A tryptophan on a helix, with an arginine, a tyrosine, a glutamate and a phenylalanine following over the next few turns, is the landmark of this site. It belongs to an antitoxin Xre/MbcA/ParS-like toxin-binding domain-containing protein from Alphaproteobacteria.

The target sequence, possibly one domain of the full protein: MTLGRVLRDPPSPCGRQWASPPRSSQQWKRRSEVYELAFDLLGGARPAAHFLGAHDAAFPGTLLSVAMGSAHGQLMVSKLVRRLASQSI

The starting design, a minibinder of 91 residues: MSKKEIRKKALKTLKKQLKKMKKNKKELLDLLSLFSDDGGVSDDEALGVVLHRLAKGAGDEVLAALMEIENDPEARKEAKKIMKKYKKKVQ

Predicted complex (target, then binder):
């Protein structure tokens, strides 16, 4: 029985995740590094923001929130953006 | 210094950094386009991207101001207004 489990409809992207901004210089650093990587590899602010604001089924939130939350998350998201950029072999 | 005064100082710093970025109009327009109504990116996500790009190469005082803006809901609200005003101004 899934008592206490809520059916997961992906919520609309909202400002709540951005209402909990980096709480430490380390989280700020992780966010800055993944933004920079995405800007450079995806060719601008719009594709970078769309990538980082996306939800991926493999992750518990937006790619940005995953990258900001831990060093492991940053590594995984960085691998994803590099893979995306390299598709133009 | 009161919360309100800290907010005003941080927003003043944001405006100065936007003025400096006007020398690179192509990047400025690209960043400001994120505040469009196309539905691809929220205004909060757009603000985070802009604050990061303004912080690139900046000193510790500027970084602290931009971080303060993101940690203050009222400052974020005002910053979004500033971005939308700038977008209309440079079009």
């Amino acid at each position: 029985m899934t008592l206490g489990r809520v059916l997961r409809d992906p919520p609309s992207p909202c400002g709540r995740q951005w209402a909990s901004p980096p709480r430490s210089s380390q989280q700020w650093k992780r966010r800055s590094e993944v933004y920079e990587l995405a800007f450079d590899l995806l060719g601008g602010a719009r594709p970078a923001a769309h990538f980082l604001g996306a939800h991926d089924a493999a992750f518990p939130g937006t790619l940005l929130s995953v990258a900001m939350g831990s060093a492991h998350g940053q590594l995984m998201v960085s691998k994803l953006v590099r893979r995306l950029a390299s598709q133009s072999i | 210094m009161s919360k309100k005064e800290i907010r005003k100082k941080a927003l003043k710093t944001l405006k100065k950094q936007l003025k400096k970025m006007k020398k690179n109009k192509k990047e400025l327009l690209d960043l400001l386009s994120l505040f469009s109504d196309d539905g691809g990116v929220s205004d909060d996500e757009a603000l985070g991207v802009v604050l990061h790009r303004l912080a690139k190469g900046a000193g510790d005082e500027v970084l602290a101001a931009l971080m303060e803006i993101e940690n203050d809901p009222e400052a974020r609200k005002e910053a979004k207004k500033i971005m939308k005003k700038y977008k209309k101004k440079v079009q």

All structures and outcomes here are computed predictions, plausible but not verified by measurement.

At the start, the binder's second helix and the loop after it lie against target Ala45, Arg46, Ala49 and His50. Its third helix runs from target Trp18 across Tyr35, Glu36 and Phe39 and reaches the landmark tryptophan, Trp28. Its fourth helix meets target Pro21, Ser24, Trp28 and Arg31. Each trial edits one binder residue in the parent, meaning the best design so far, and is compared with that parent.

Trial 1, Asp30Tyr, ranks lower than the parent. Asp30, in the binder's second helix, hydrogen bonds to the backbone of target Ala45. A bulky ring is unlikely to reproduce that short polar contact, but the variant has no reliable bound structure, so the cause is uncertain.

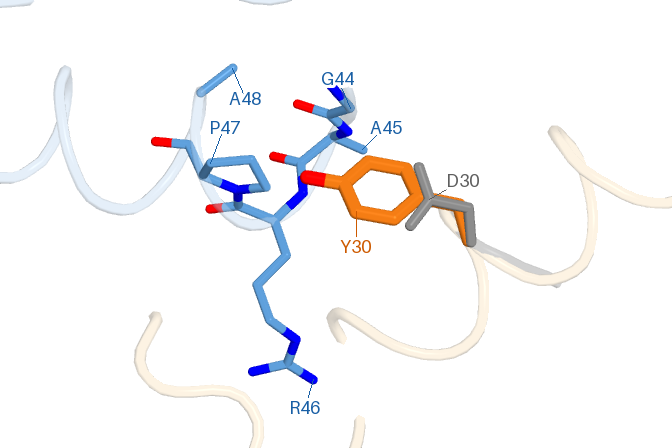
Asp30Tyr laid onto the parent's pose near target Gly44, Ala45 and Arg46, with the old side chain gray, the new one orange and target residues blue. Here and below, any dashes link polar atoms that lie close in one sampled model; the description keeps to bonds found in a majority of the models.

Trial 2, Val49Phe, comes out about level in the prediction and is not kept. From the binder's third helix, valine rests against target Tyr35, Phe39 and Ala49. Phenylalanine keeps Tyr35 and Ala49, gives up Phe39 and reaches target Trp18, Ala45 and Ala48, while binder His52 settles against target Glu36. There seems to be room for a ring, but its wider reach brings no net gain.

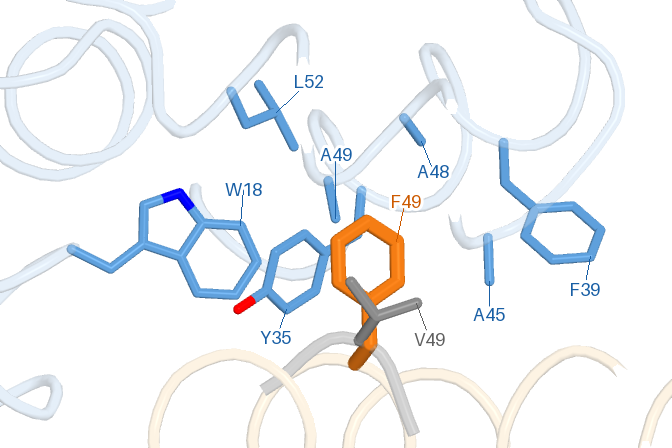
Val49Phe among target Trp18, Tyr35, Phe39, Ala45, Ala48 and Ala49.

In trial 3, Met67Ala is predicted to impair binding. The methionine extends from the fourth helix to target Ser24 and Trp28, and with alanine the binder cannot be placed with confidence. A flexible methionine can mould itself to an indole ring that a lone methyl group probably cannot reach.

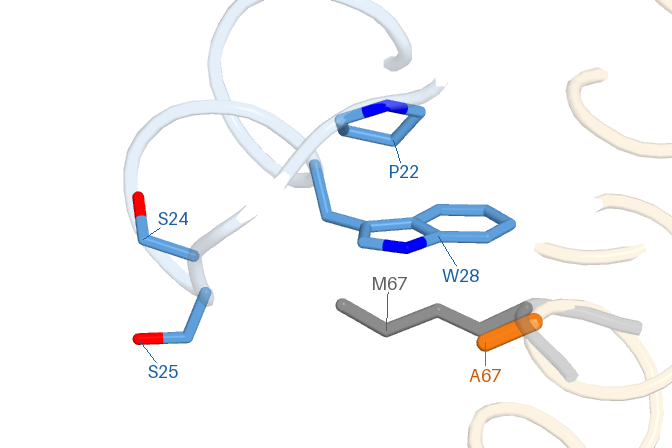
Met67Ala beside target Pro22, Ser24, Ser25 and Trp28.

Asp30Pro, in trial 4, underperforms in silico. It removes the carboxylate that bonds to the backbone of target Ala45, and no dependable complex emerges. Proline also lacks the amide hydrogen that a helix uses, so the cost could lie in the binder's own shape as much as in that contact.

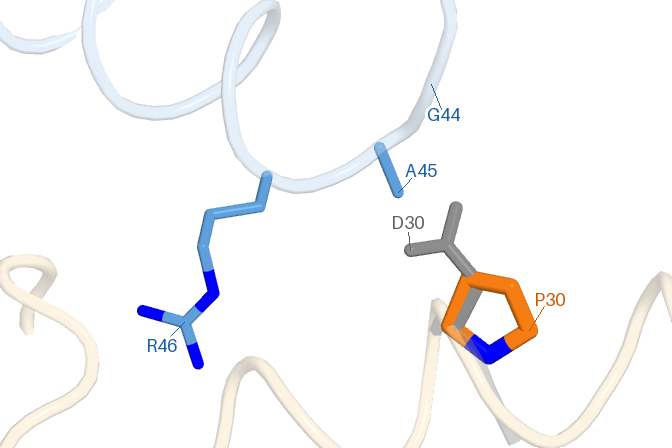
Asp30Pro overlaid on the parent's pose, next to target Gly44, Ala45 and Arg46.

With Ser36Asn in trial 5, predicted affinity is essentially unchanged, and the parent stays. This loop serine hydrogen bonds to target Arg46. Asparagine could accept a similar bond, although the variant's placement is too uncertain to show whether it does.

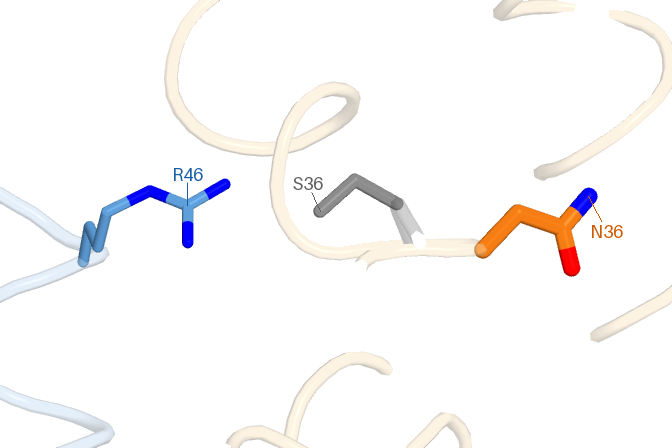
Ser36Asn superimposed on the parent's pose beside target Arg46.

Trial 6, Glu70Tyr, comes out behind in the prediction. Glu70, on the binder's fourth helix, leans on target Pro21 and forms a salt bridge with target Arg31. Tyrosine might suit the proline, but it offers the arginine no negative charge. That is a likely explanation, though the model gives no trustworthy view of the new contacts.

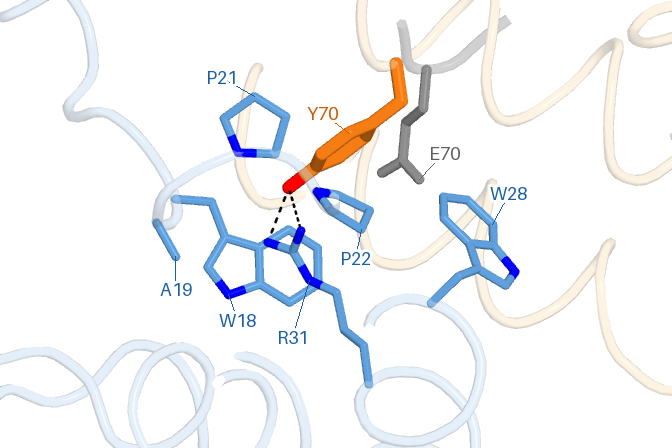
Glu70Tyr with target Trp18, Pro21, Trp28 and Arg31.

Predicted affinity is lower for Arg53Leu in trial 7. The third-helix arginine does two jobs, pairing with target Glu36 and lying against target Phe39. Leucine is shorter and uncharged, so it could at best do the second, and the variant finds no clear position on the target.

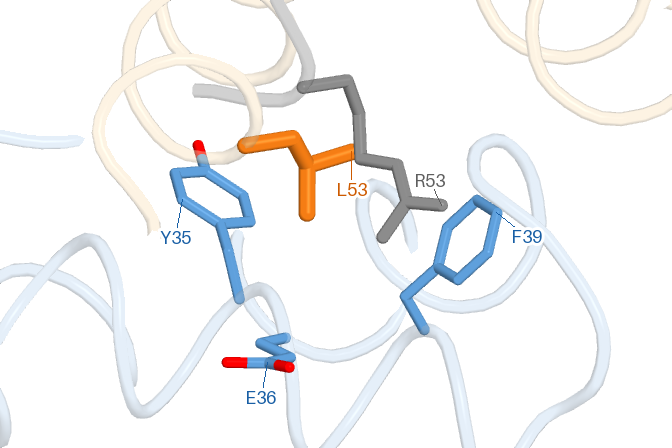
Arg53Leu facing target Tyr35, Glu36 and Phe39.

In trial 8, Leu66Val ranks lower. The leucine, in the fourth helix, only grazes target Trp28, and the valine variant's binding mode is unresolved. Valine has less reach, and its branching next to the backbone is less favorable in a helix. Either property could contribute.

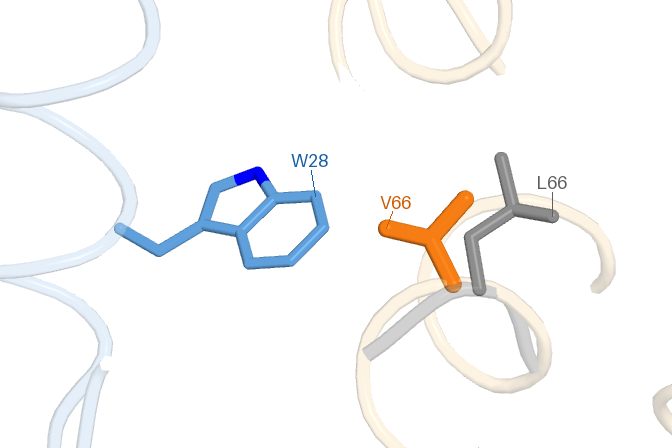
Leu66Val laid onto the parent's pose near target Trp28.

Trial 9, Val49Met, makes no appreciable difference to the ranking, so valine remains. Methionine is a plausible hydrophobic substitute against target Tyr35, Phe39 and Ala49, though its own contacts cannot be read reliably. Along with the phenylalanine result, this suggests that the parent tolerates larger nonpolar residues here without profiting from them.

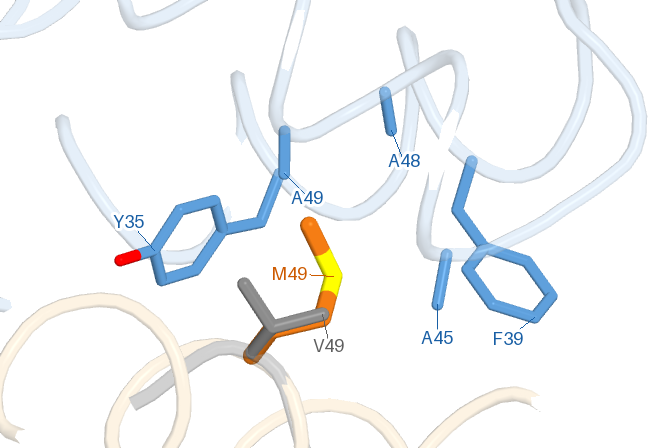
Val49Met among target Tyr35, Phe39, Ala45, Ala48 and Ala49.

Met67Glu underperforms in silico in trial 10. Glutamate has much of the length that lets methionine touch target Ser24 and Trp28, yet it yields no convincing complex. Since both a short nonpolar residue and a long charged one fall behind, the position appears to need reach and hydrophobicity together.

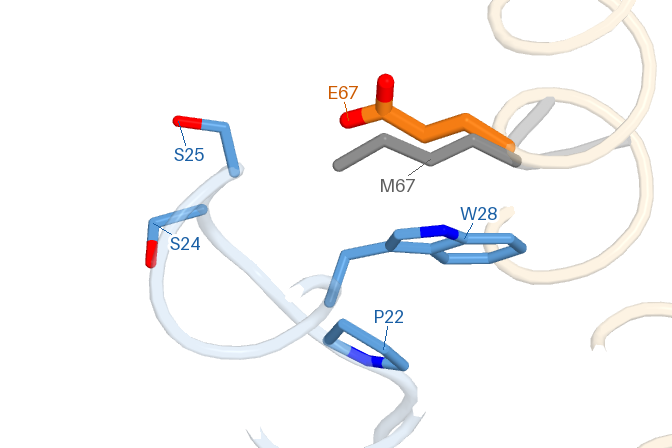
Met67Glu overlaid on the parent's pose, with target Pro22, Ser24, Ser25 and Trp28.

Trial 11, Lys22Leu, comes out far ahead in the prediction and becomes the parent. Position 22 is in the binder's first helix, where neither lysine nor leucine makes lasting contact with the target. Elsewhere, binder His52 gains packing against target Glu36, and binder Asp30 loses its bond to the backbone of target Ala45, which is evidently dispensable in this design. These shifts do not explain so large a gain. Leucine may steady the binder's fold, but that is conjecture.

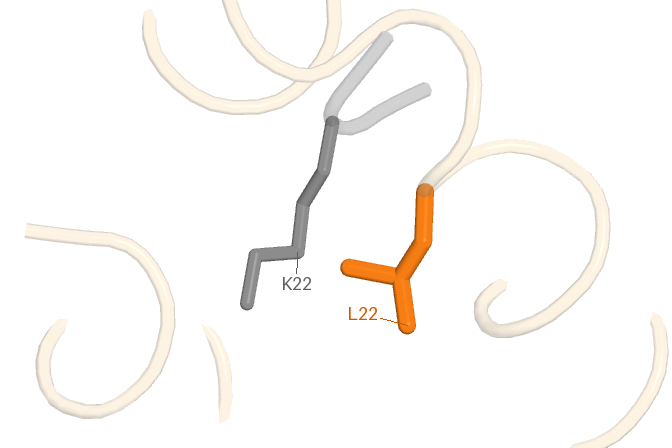
Lys22Leu in the binder, with no target residue close enough to be drawn.

In trial 12, Glu45Asp is predicted to impair binding severely. In the new parent, this third-helix glutamate forms a salt bridge with target Arg16. Aspartate keeps the charge but is one methylene shorter, and the model no longer settles on a bound arrangement. The carboxylate may fall short of the arginine, or aspartate's weaker helix preference may be to blame.

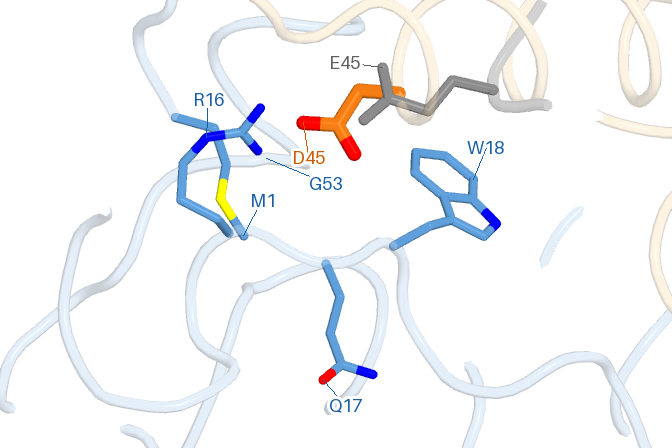
Glu45Asp near target Arg16, Gln17 and Trp18.

Asn71Tyr, in trial 13, ranks far lower. From the fourth helix, the asparagine touches target Pro21 and hydrogen bonds to the backbone of target Pro22. A compact amide suits such a close approach to a loop, whereas tyrosine carries its polar group much farther out. A poor fit is plausible, though the variant's geometry remains uncertain.

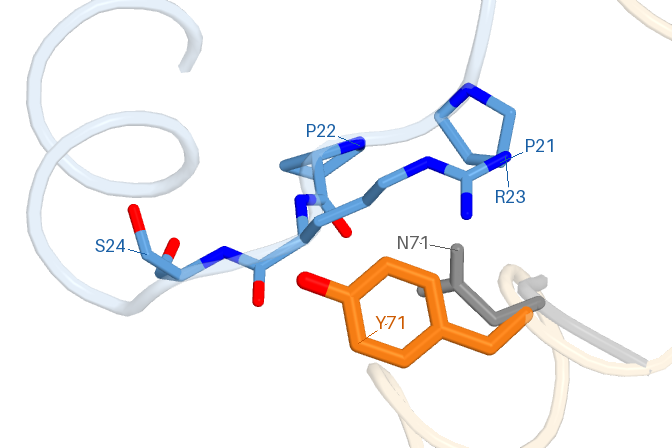
Asn71Tyr superimposed on the parent's pose along target Pro21, Pro22, Arg23 and Ser24.

With Leu51Met in trial 14, predicted affinity is much lower. This third-helix leucine makes only glancing contact with target Trp28, and the methionine variant has no well-defined complex. So slight a contact does not account for the loss, which may instead reflect packing within the binder.

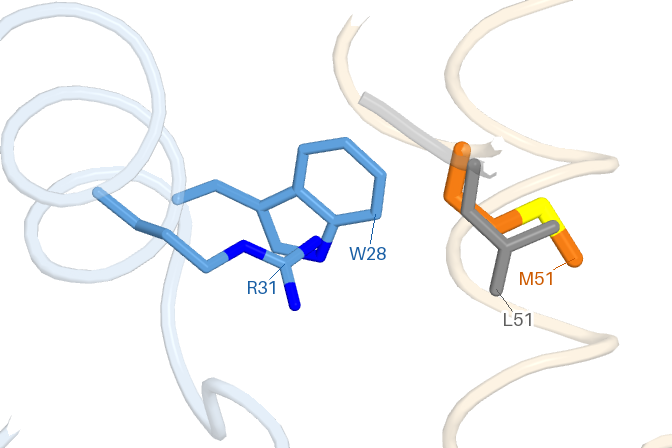
Leu51Met near target Trp28 and Arg31.

Trial 15, Glu70Arg, falls far behind in the prediction. The glutamate that touches target Pro21 and pairs with target Arg31 gives way to a positive side chain, which would be expected to repel that arginine. No firm structure confirms this, but both this edit and Glu70Tyr point to a need for negative charge.

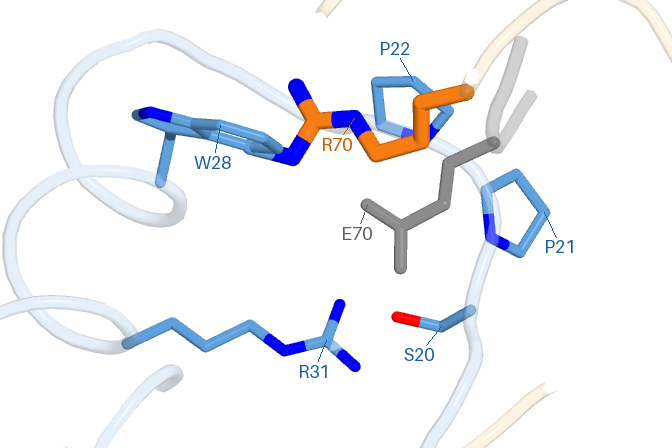
Glu70Arg with target Pro21, Pro22, Trp28 and Arg31.

In trial 16, Leu51Val underperforms in silico by a wide margin. Valine actually sits against target Trp28 more fully than leucine does, but binder Met67 loses contact with target Ser24, and binder Asn71 loses its bond to the backbone of target Pro22. Since methionine also fares badly, leucine's particular shape may help set the fourth helix in place against the target's loop.

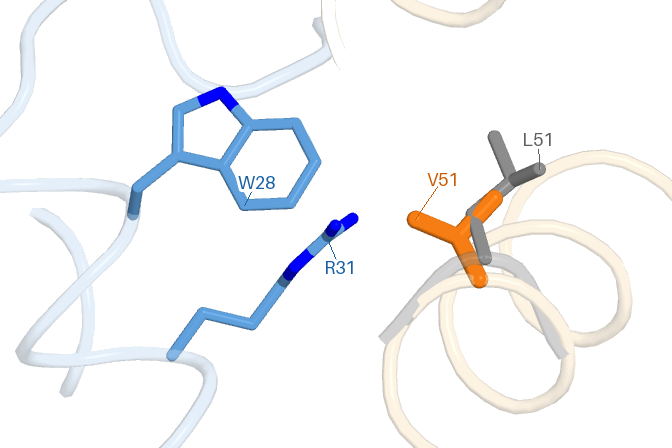
Leu51Val beside target Trp28 and Arg31.

Leu66Phe, in trial 17, is predicted to improve binding and is carried forward with Lys22Leu. Where leucine merely brushes target Trp28, phenylalanine rests against it, although binder Ala55 loses its own contact with that ring. A broad aromatic side chain probably covers the indole better, which also fits the loss seen with the smaller valine.

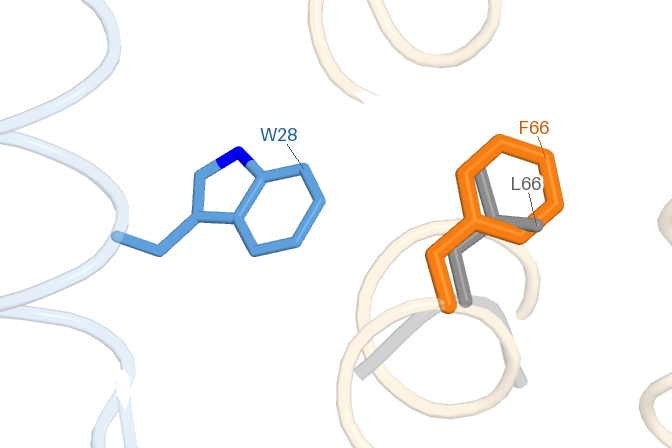
Leu66Phe next to target Trp28.

Trial 18, Leu63Asn, ranks far lower than this parent. The fourth-helix leucine lies against target Trp28, and asparagine trades that packing for a hydrogen bond to the same residue. Binder His52 now touches target Trp28 and Arg31 and bonds to the arginine, giving up both its bond and its packing with target Glu36. Binder Glu70 also loses contact with target Pro21. The new polar contacts apparently cannot repay the lost nonpolar cover and the rearrangement around it.

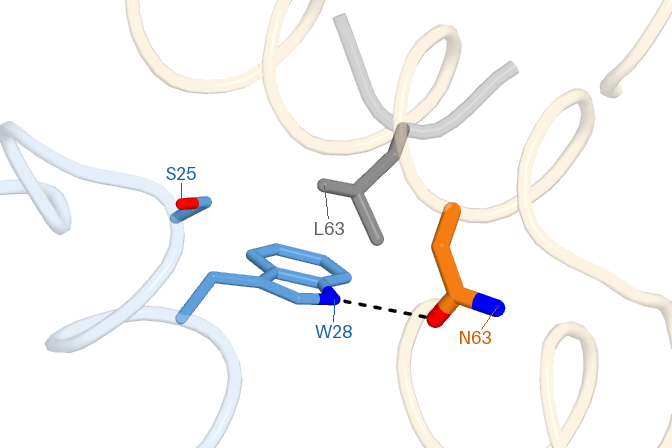
Leu63Asn beside target Ser25 and Trp28.

Trial 19 applies Val49Phe to the current parent, and it comes out behind in the prediction. Valine here contacts target Tyr35 and Phe39, and phenylalanine keeps both while adding target Ala45 and Ala48, so the contacts do not explain the drop. The same edit is neutral in the starting design, a reminder that an outcome can depend on the parent.

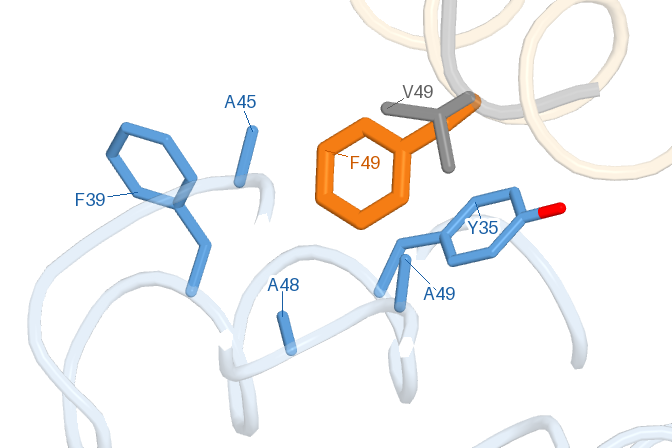
Val49Phe among target Tyr35, Phe39, Ala45, Ala48 and Ala49.

The best design overall carries Lys22Leu and Leu66Phe. It ranks far higher than the starting design, and its interface is predicted with confidence.

Its sequence: MSKKEIRKKALKTLKKQLKKMLKNKKELLDLLSLFSDDGGVSDDEALGVVLHRLAKGAGDEVLAAFMEIENDPEARKEAKKIMKKYKKKVQ

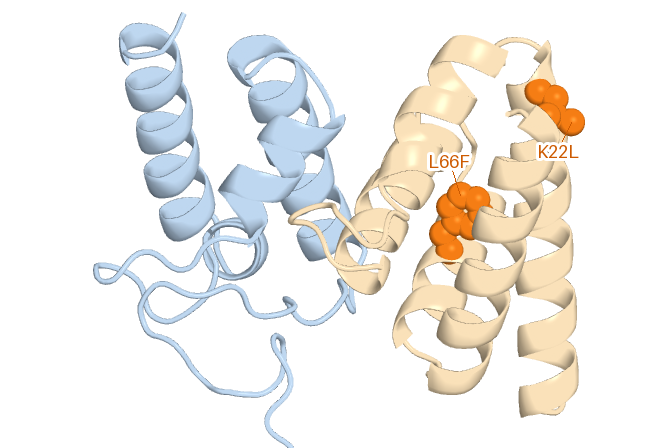
The whole final complex, with the target pale blue, the binder pale orange and the side chains from Lys22Leu and Leu66Phe as orange spheres.

The predictions favor a binder that surrounds target Trp28 with sizeable nonpolar side chains: leucine at binder position 63, phenylalanine at 66 and methionine at 67. Around that patch they favor polar partners of matching charge and length, with binder Glu45 meeting target Arg16, binder Glu70 meeting target Arg31, binder Arg53 meeting target Glu36, and the small amide of binder Asn71 meeting the backbone of target Pro22. Binder His52 and Lys56 also engage target Glu36 in the model, though no edit tests them.

Away from the main contacts, leucine is preferred at binder positions 22 and 51, possibly for the sake of the fold. Valine suffices at binder position 49, opposite target Tyr35 and Phe39, where extra bulk brings no predicted benefit. The edits to avoid, on this evidence, are those that put smaller or polar residues around target Trp28, that shorten, neutralize or reverse a salt-bridge partner, or that place tyrosine at binder position 71 or tyrosine or proline at binder position 30.